# A minibinder interface on a GH26 domain-containing protein

The target is a GH26 domain-containing protein from leotiomyceta: MLAGTGTQPTGVACKSPQTQVSEIESYISRNGMQIGRIWLDIEPTSGECNAWNIGSSANTALARQYASIIRASSYNWGVYANGNQWSDMFGSRSVDIASDLPLWAVQFDRQPGVNTVTTFMGGWTTAYAKQYWLDTTLCGGGVDLNSFLG

The starting design is a 65-residue minibinder: MKEYEVINTQKPFETPEEREKQAEIFRKNGYVVFPVEVQGKLYNIPIPEEFAGKKPDIIFKPLKQ

Folding the sequences together gives this model.
Amino acid sequence: MLAGTGTQPTGVACKSPQTQVSEIESYISRNGMQIGRIWLDIEPTSGECNAWNIGSSANTALARQYASIIRASSYNWGVYANGNQWSDMFGSRSVDIASDLPLWAVQFDRQPGVNTVTTFMGGWTTAYAKQYWLDTTLCGGGVDLNSFLG
Amino acid sequence: MKEYEVINTQKPFETPEEREKQAEIFRKNGYVVFPVEVQGKLYNIPIPEEFAGKKPDIIFKPLKQ
């Protein structure tokens, strides 16, 4: 098991990248879900697994494992990431993991429009989507707002 | 290329009933809604009606077991 380098507080080993990808793809297939693209979330979290907190070398190896797996998938994948978090995870803003895949860029400047992304990372120079507004209220609940290319 | 708005909910719903309550409000406000369950968590993905032919995108967090 890889992500987070070991075991959860429960003593359970972290699932491998292949197992986690297979599980979501099997869930989608088994339930007949009609989806557009699956987005791999690469961002620091407070969890034990896939928290991207095991040092830049190990984080990079982990991310490249995920990238290899999702490139080979019959499903369409992309990467969801925040350019201001990349260097802390991988040691440099310029570390290229999966720039051949579409980017859903997180940039919370409240400005809609995919072409308004300015904080790029990882070899990306364009974005497929932008998450631009965190934690607003719409239709009775807390939501985030995104612009997507059509 | 025409862009469209995608809305994702911040927190998962505890029950399908709560998810459907929000989905109904969205539908009354000009959205089609894709209720989804991703990695055991319940969400809604509303998309404006004029883009109803689009399939929902989902975020996969590589998560603990």

The binder's first strand pairs with the target's C-terminal strand, from Asp144 to Phe148, and its helix lies against target Leu138 and Cys139. Its fourth strand runs along target Arg37 to Asp41, beside Ile24 and Trp77, and ends in a short tail. All structures and changes in binding described here are model predictions, not measurements. Each round mutates the reference, meaning the best design so far, and is judged against it.

## The paired strands

Round 1 combines Asn8Met and Phe60Ala. Binder Asn8 hydrogen-bonds to target Gln131 and Asn146, while Phe60 sits among target Gln20, Ile24, Leu40 and Trp77. The variant underperforms in silico. Backbone pairing survives, but Met8 trades the side-chain hydrogen bonds for contact with target Trp104, and Ala60 no longer reaches Gln20 or Leu40. Either loss could be responsible.

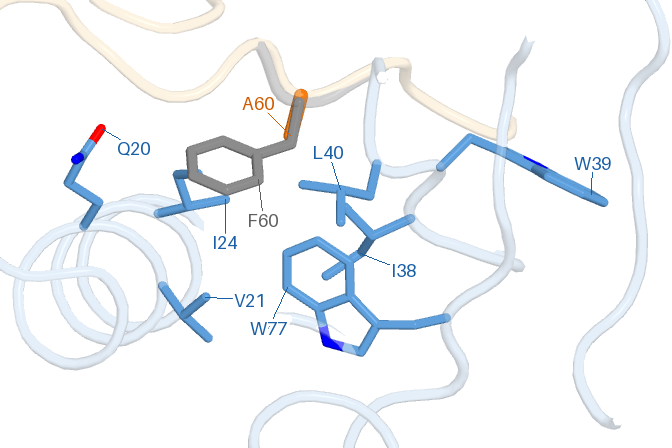
Phe60Ala near target Ile24, Leu40 and Trp77, with the old side chain gray, the new one orange and target residues blue. Throughout, dashed lines are the polar contacts of just the one model drawn; only those that persist from model to model count as bonds in the text.

Round 2 makes Ile59Asp and Phe60Asn in the fourth strand, where Ile59 rests against target Asp41, Tyr80 and Trp104. Binding is predicted to suffer, and the model cannot place the variant reliably. Both mutations put polar groups on largely hydrophobic surfaces, and Asp59 may also repel Asp41.

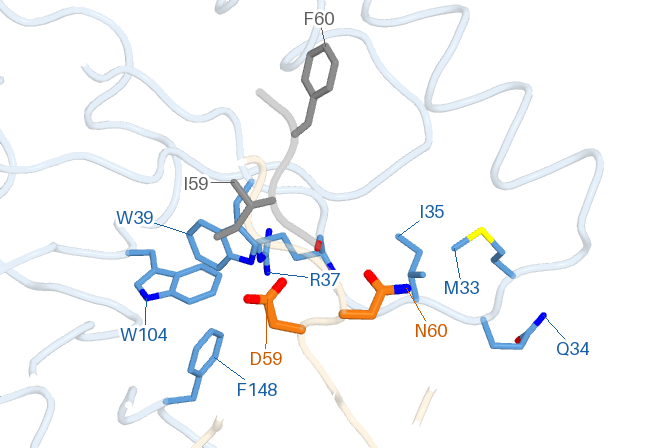
Ile59Asp and Phe60Asn overlaid on the reference pose, with target Arg37, Trp39 and Trp104.

Round 3 pairs Ile7Lys with Pro56Thr. Ile7 contacts target Leu138 and Val143, and Pro56, just before the fourth strand, forms a backbone hydrogen bond with target Gly36. This pair underperforms badly in silico, leaving the pose uncertain. A charge on a hydrophobic patch and a looser strand entrance are both plausible costs.

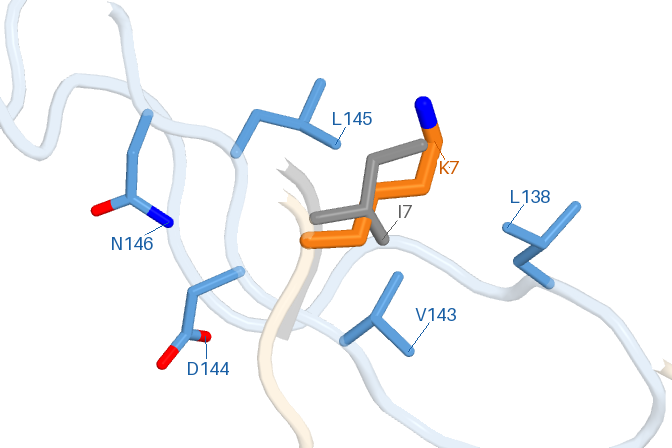
Ile7Lys beside target Leu138, Val143 and Leu145.

## The termini and flanking loops

In round 4, Met1Phe alters a residue touching target Leu149 and Gly150, and Leu63Thr one whose backbone bonds to target Gln20. Predicted binding is essentially unchanged, so the reference stays. Phe1 only grazes Leu149, whereas Thr63 adds hydrogen bonds to target Gln20 and Asn50. The effects may cancel, or both may be small.

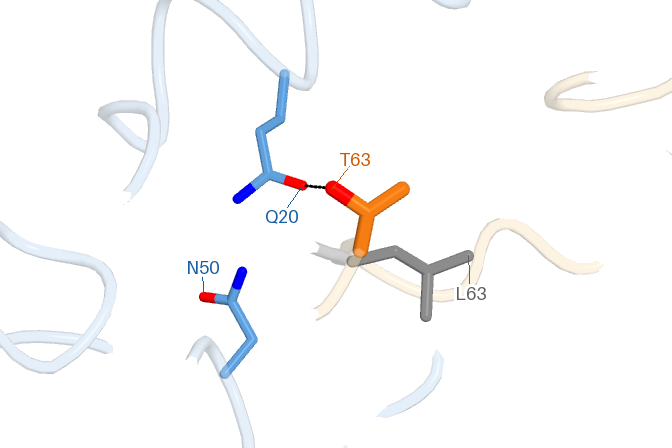
Leu63Thr with target Gln20 and Asn50.

Round 5 tries Ile7Lys, at the target's Leu138 and Val143 patch, with Pro62Leu, where the proline nestles against target Leu40, Asn50 and Tyr66. The combination is predicted to impair binding. Lys7 keeps its hydrophobic neighbours and also reaches target Leu145, but Leu62 retains only Leu40. The compact proline ring may fit its niche better, although lysine could share the blame.

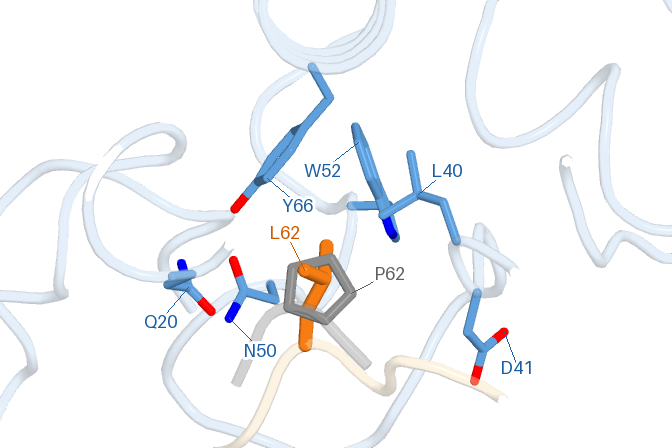
Pro62Leu among target Leu40, Asn50 and Tyr66.

Round 6 introduces Tyr31Leu and Ile58Thr. Tyr31, in the second strand, only brushes target Leu138, while Ile58 lies against target Ile24, Ile28 and Ile38. Predicted binding falls sharply, and no dependable pose emerges. A hydroxyl among these isoleucines is the likelier problem, though losing Tyr31 could disturb the binder's own fold.

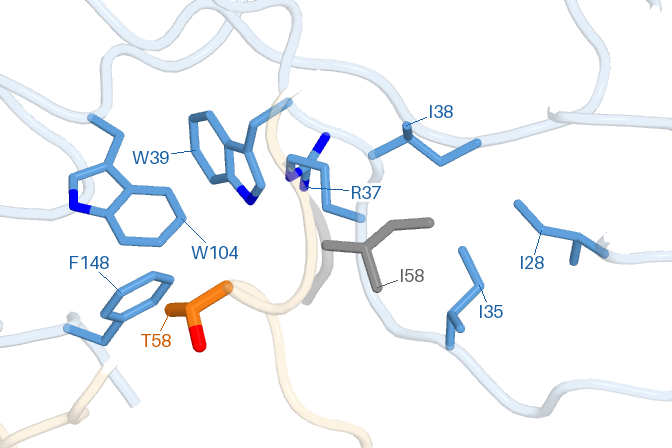
Ile58Thr overlaid on the reference pose, near target Ile28, Ile35 and Ile38.

Round 7 changes the tail with Pro62Ile and Lys64Phe. Pro62 occupies the niche by target Leu40 and Tyr66, and Lys64 forms a salt bridge with target Glu48. In silico, the variant underperforms. The pose shifts, the salt bridge disappears, and both new side chains meet target Ile24. Ile62 now pairs with the backbone of target Trp39, suggesting that the strand has slipped out of register.

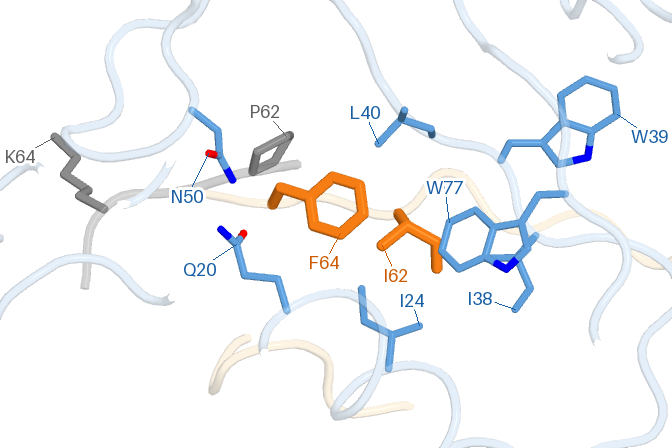
Pro62Ile and Lys64Phe near target Ile24, Trp39 and Asn50, with the old binder overlaid on the new pose.

## The fourth strand and its neighbours

Round 8 makes Asn8Ala and Phe60Leu, at the hydrogen bonds to target Gln131 and Asn146 and the pocket by target Trp77, respectively. The model predicts impaired binding and finds no trustworthy placement. Alanine cannot make the side-chain hydrogen bonds, whereas leucine remains hydrophobic, which points tentatively to position 8.

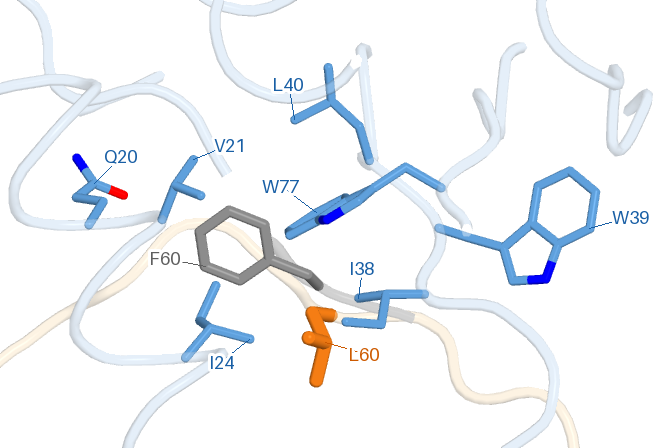
Phe60Leu with target Ile24, Leu40 and Trp77.

Round 9 brings Pro56Tyr, at the backbone link to target Gly36, together with Gln65Met, whose glutamine touches target Lys15. The result underperforms in silico. Tyr56 spreads over target Met33, Gln34 and Ile35, and Met65 moves to target Thr5, Pro17 and Leu62. These added contacts do not explain the decline.

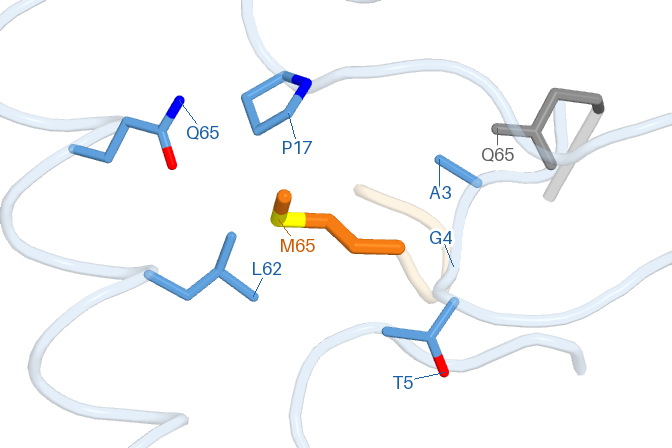
Gln65Met near target Thr5, Pro17 and Leu62, with the old binder overlaid on the new pose.

Round 10 tests Lys2Glu and Leu63Val. Both original residues bind through their backbones, to target Gly150 and Gln20 respectively. The pair is predicted to improve binding and becomes the reference. Those bonds persist, Val63 adds contact with target Cys49, and binder Ile58 reaches target Ile35. Valine may seat the tail better, but a contribution from the charge reversal cannot be excluded.

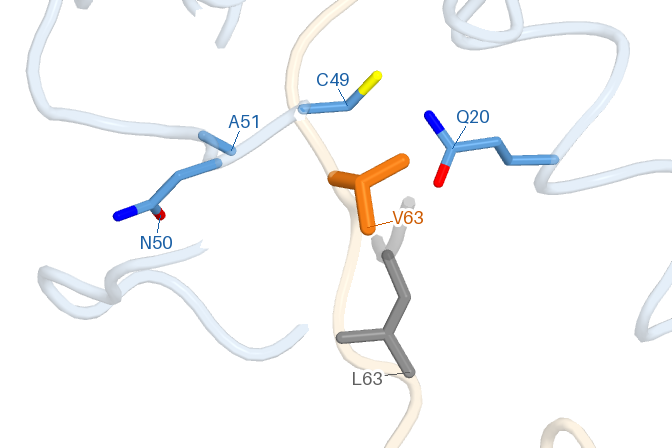
Leu63Val beside target Gln20, Cys49 and Asn50.

Round 11 combines Asp57Pro with Phe60Leu. Asp57 hydrogen-bonds to target Arg37 and Trp39 and touches Phe148, while Phe60 fills the pocket by target Ile24 and Trp77. This variant outperforms the reference by a wide margin in silico, and both mutations are kept. Pro57 gives up the hydrogen bonds and lies against target Trp104 and Phe148, while Leu60 gains target Val21 and loses Leu40. A rigid, nonpolar ring probably suits this aromatic surface. Leucine's different fate in round 8 shows that the accompanying changes matter.

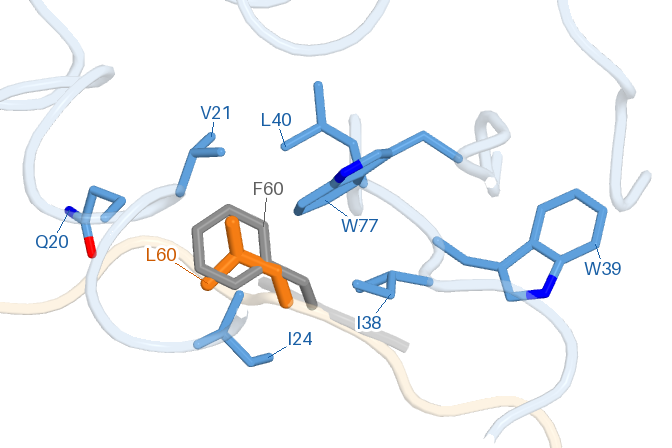
Phe60Leu among target Gln20, Val21, Ile24 and Trp77.

## The helix and the strand ends

Round 12 makes Phe26Trp, in the helix facing target Leu138 and Cys139, and Pro62Val, where the proline now touches target Cys49 and Asn50. A large loss of binding is predicted. Trp26 gains contacts, including a hydrogen bond to the Leu138 backbone. Val62, however, takes over the pocket and backbone pairing previously held by binder Leu60, and Ile58 loses target Ile24 and Ile38. As in round 7, replacing proline with a strand-favoring residue seems to shift the register.

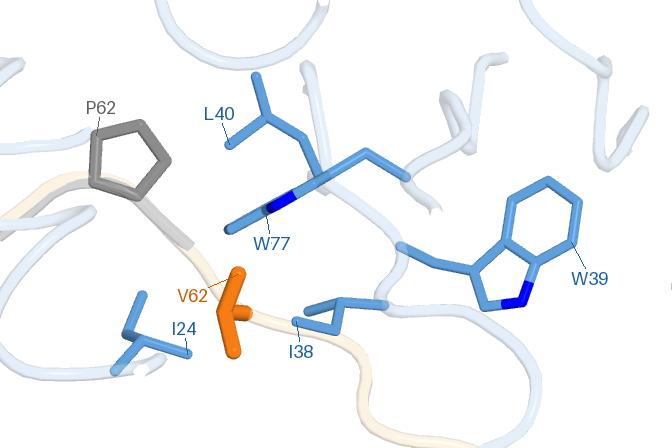
Pro62Val near target Ile24, Leu40 and Trp77, with the old binder overlaid on the new pose.

Round 13 pairs Val6Ile with Pro56Gly. Val6 bonds to target Asn146 and touches Phe148, while Pro56 meets target Ile35 and Gly36. The design underperforms heavily in silico, with no reliable pose. Glycine may leave the strand entrance too flexible, or isoleucine may crowd Phe148.

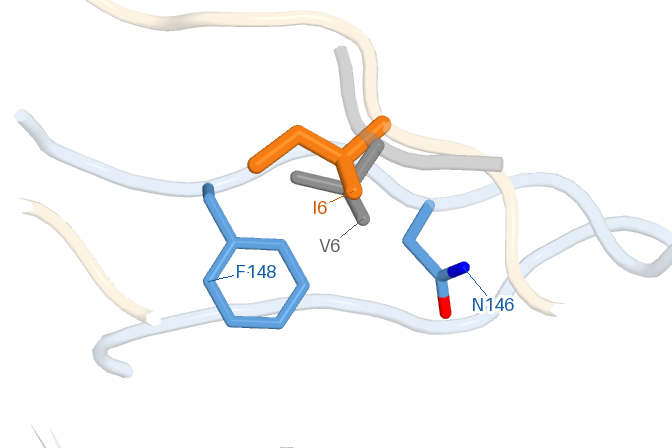
Val6Ile with target Asn146 and Phe148.

In round 14, Phe26Met replaces the ring on target Leu138 and Cys139, and Pro57Leu the ring on target Trp104 and Phe148. The mutations are predicted to impair binding severely, and the binder's position becomes uncertain. Both residues remain hydrophobic, so shape or rigidity probably matters at one site or both.

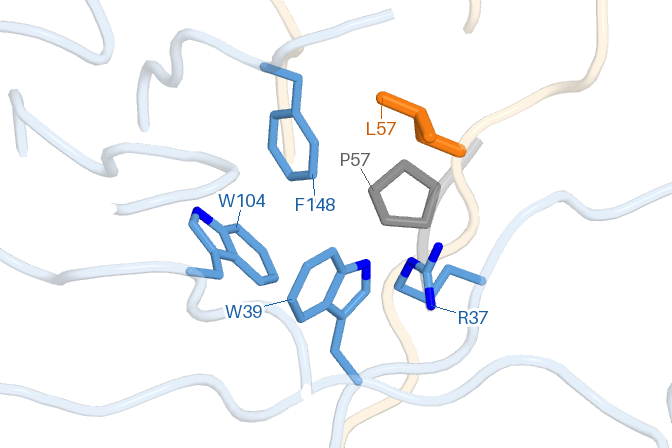
Pro57Leu beside target Trp39, Trp104 and Phe148.

Round 15 introduces Asn29His, at a helix contact with target Cys139, and Lys61Arg, at a salt bridge with target Asp41. The variant outperforms in silico and is carried forward. Both interactions remain, while binder Phe26, Leu60 and Pro62 gain target Val143, Leu40 and Tyr66, respectively. Arginine's broad guanidinium group may hold the carboxylate better, though histidine could equally help settle the helix.

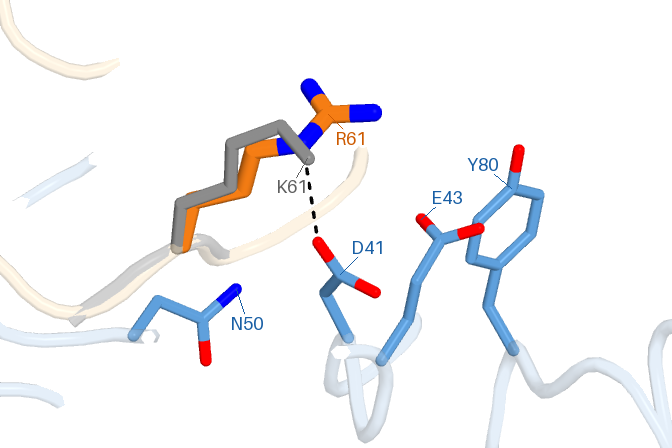
Lys61Arg with target Asp41, Glu43 and Tyr80.

## Contacts across the two strands and helix

Round 16 tests Tyr4Trp and Phe26Trp. Tyr4 lies on target Phe148 and Gly150, and Phe26 on target Leu138, Cys139 and Val143. Predicted binding drops steeply. Both tryptophans keep these partners, and Trp4 adds a hydrogen bond to the backbone of target Leu149, but binder Leu60 and Pro62 lose target Leu40 and Tyr66. The extra bulk may unsettle the fit, although the local contacts do not account for so large a decline.

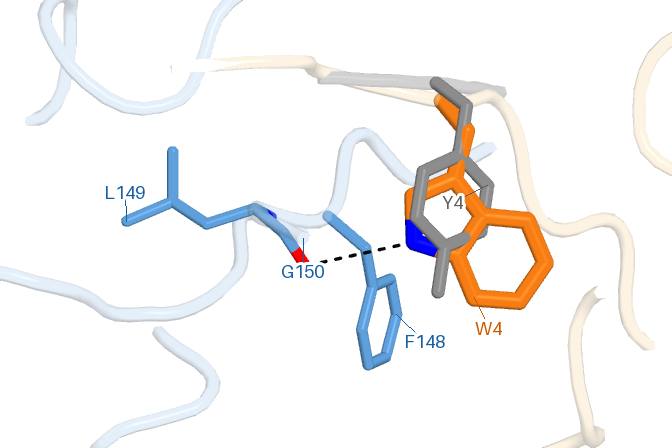
Tyr4Trp beside target Phe148, Leu149 and Gly150.

Round 17 makes Asn8Pro and Gln65Arg. Asn8 hydrogen-bonds to target Gln131, Asp144 and Asn146, and Gln65 now lies along target Ala13 to Lys15. The variant badly underperforms in silico and cannot be placed with confidence. Proline lacks both asparagine's side-chain amide and the backbone NH used in strand pairing, making it the likelier cause.

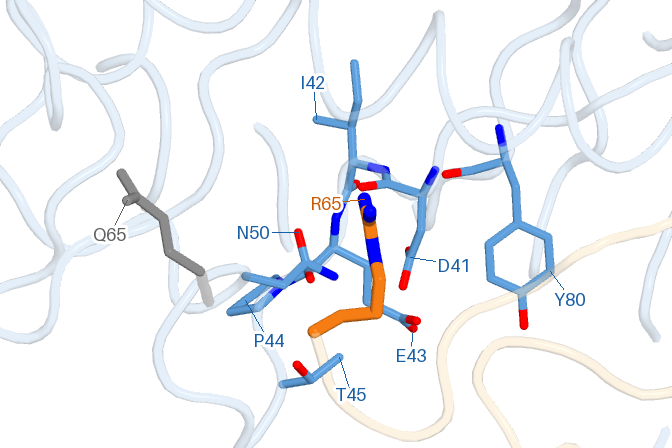
Gln65Arg overlaid on the reference pose, with target Asp41, Glu43 and Asn50.

Round 18 combines Gln22Met and Ile58Phe. Gln22, in the helix, skims target Cys139, Gly141 and Val143, while Ile58 sits among target Ile24, Ile28, Ile35 and Ile38. Binding is predicted to be much weaker. Met22 remains peripheral, but Phe58 leaves Ile38 for target Tyr27 and Met33, and binder Lys54 loses target Gly150. The ring may be too large to sit where isoleucine does.

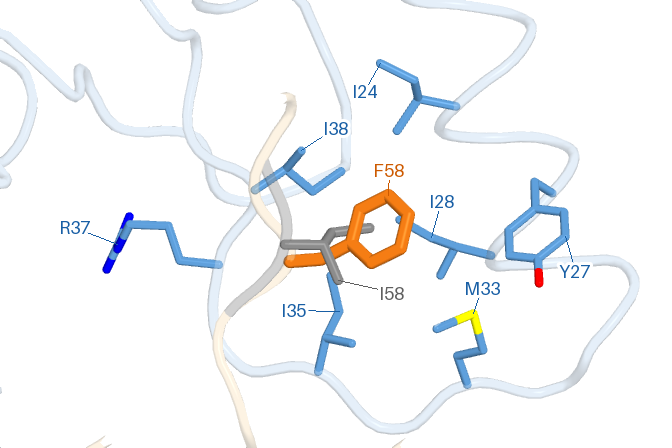
Ile58Phe among target Tyr27, Ile28, Met33 and Ile38.

## What the predictions favor

The best design comes from round 15 and carries Lys2Glu, Asn29His, Asp57Pro, Phe60Leu, Lys61Arg and Leu63Val. Its modelled interface is confident, and it far outperforms the starting design in silico.

Its sequence is: MEEYEVINTQKPFETPEEREKQAEIFRKHGYVVFPVEVQGKLYNIPIPEEFAGKKPPIILRPVKQ

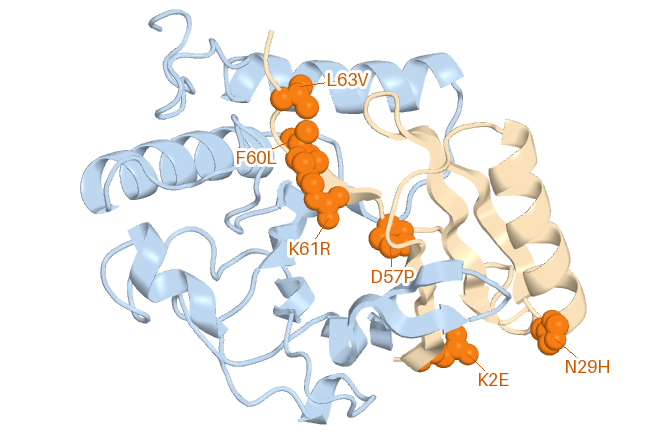
The final complex, with the target pale blue, the binder pale orange and side chains that differ from the start as orange spheres.

Because mutations were made in pairs, preferences at single positions remain inferences. The predictions favor a binder that pairs with both target strands. On the first strand, Asn8 supplies hydrogen bonds to target Gln131, Asp144 and Asn146, flanked by compact hydrophobic residues at binder positions 6 and 7. In the helix, Phe26 covers target Leu138, Cys139 and Val143.

Around the fourth strand, the favored pattern is proline at position 57 against target Trp104 and Phe148, branched aliphatic side chains at 58 to 60, and a positive residue at 61 opposite target Asp41. Prolines at 56 and 62 appear to hold this segment in place. The predictions argue against replacing these prolines or Asn8, putting polar groups at 7 or 58 to 60, and enlarging Phe26 or Ile58, even when the larger residue makes new contacts.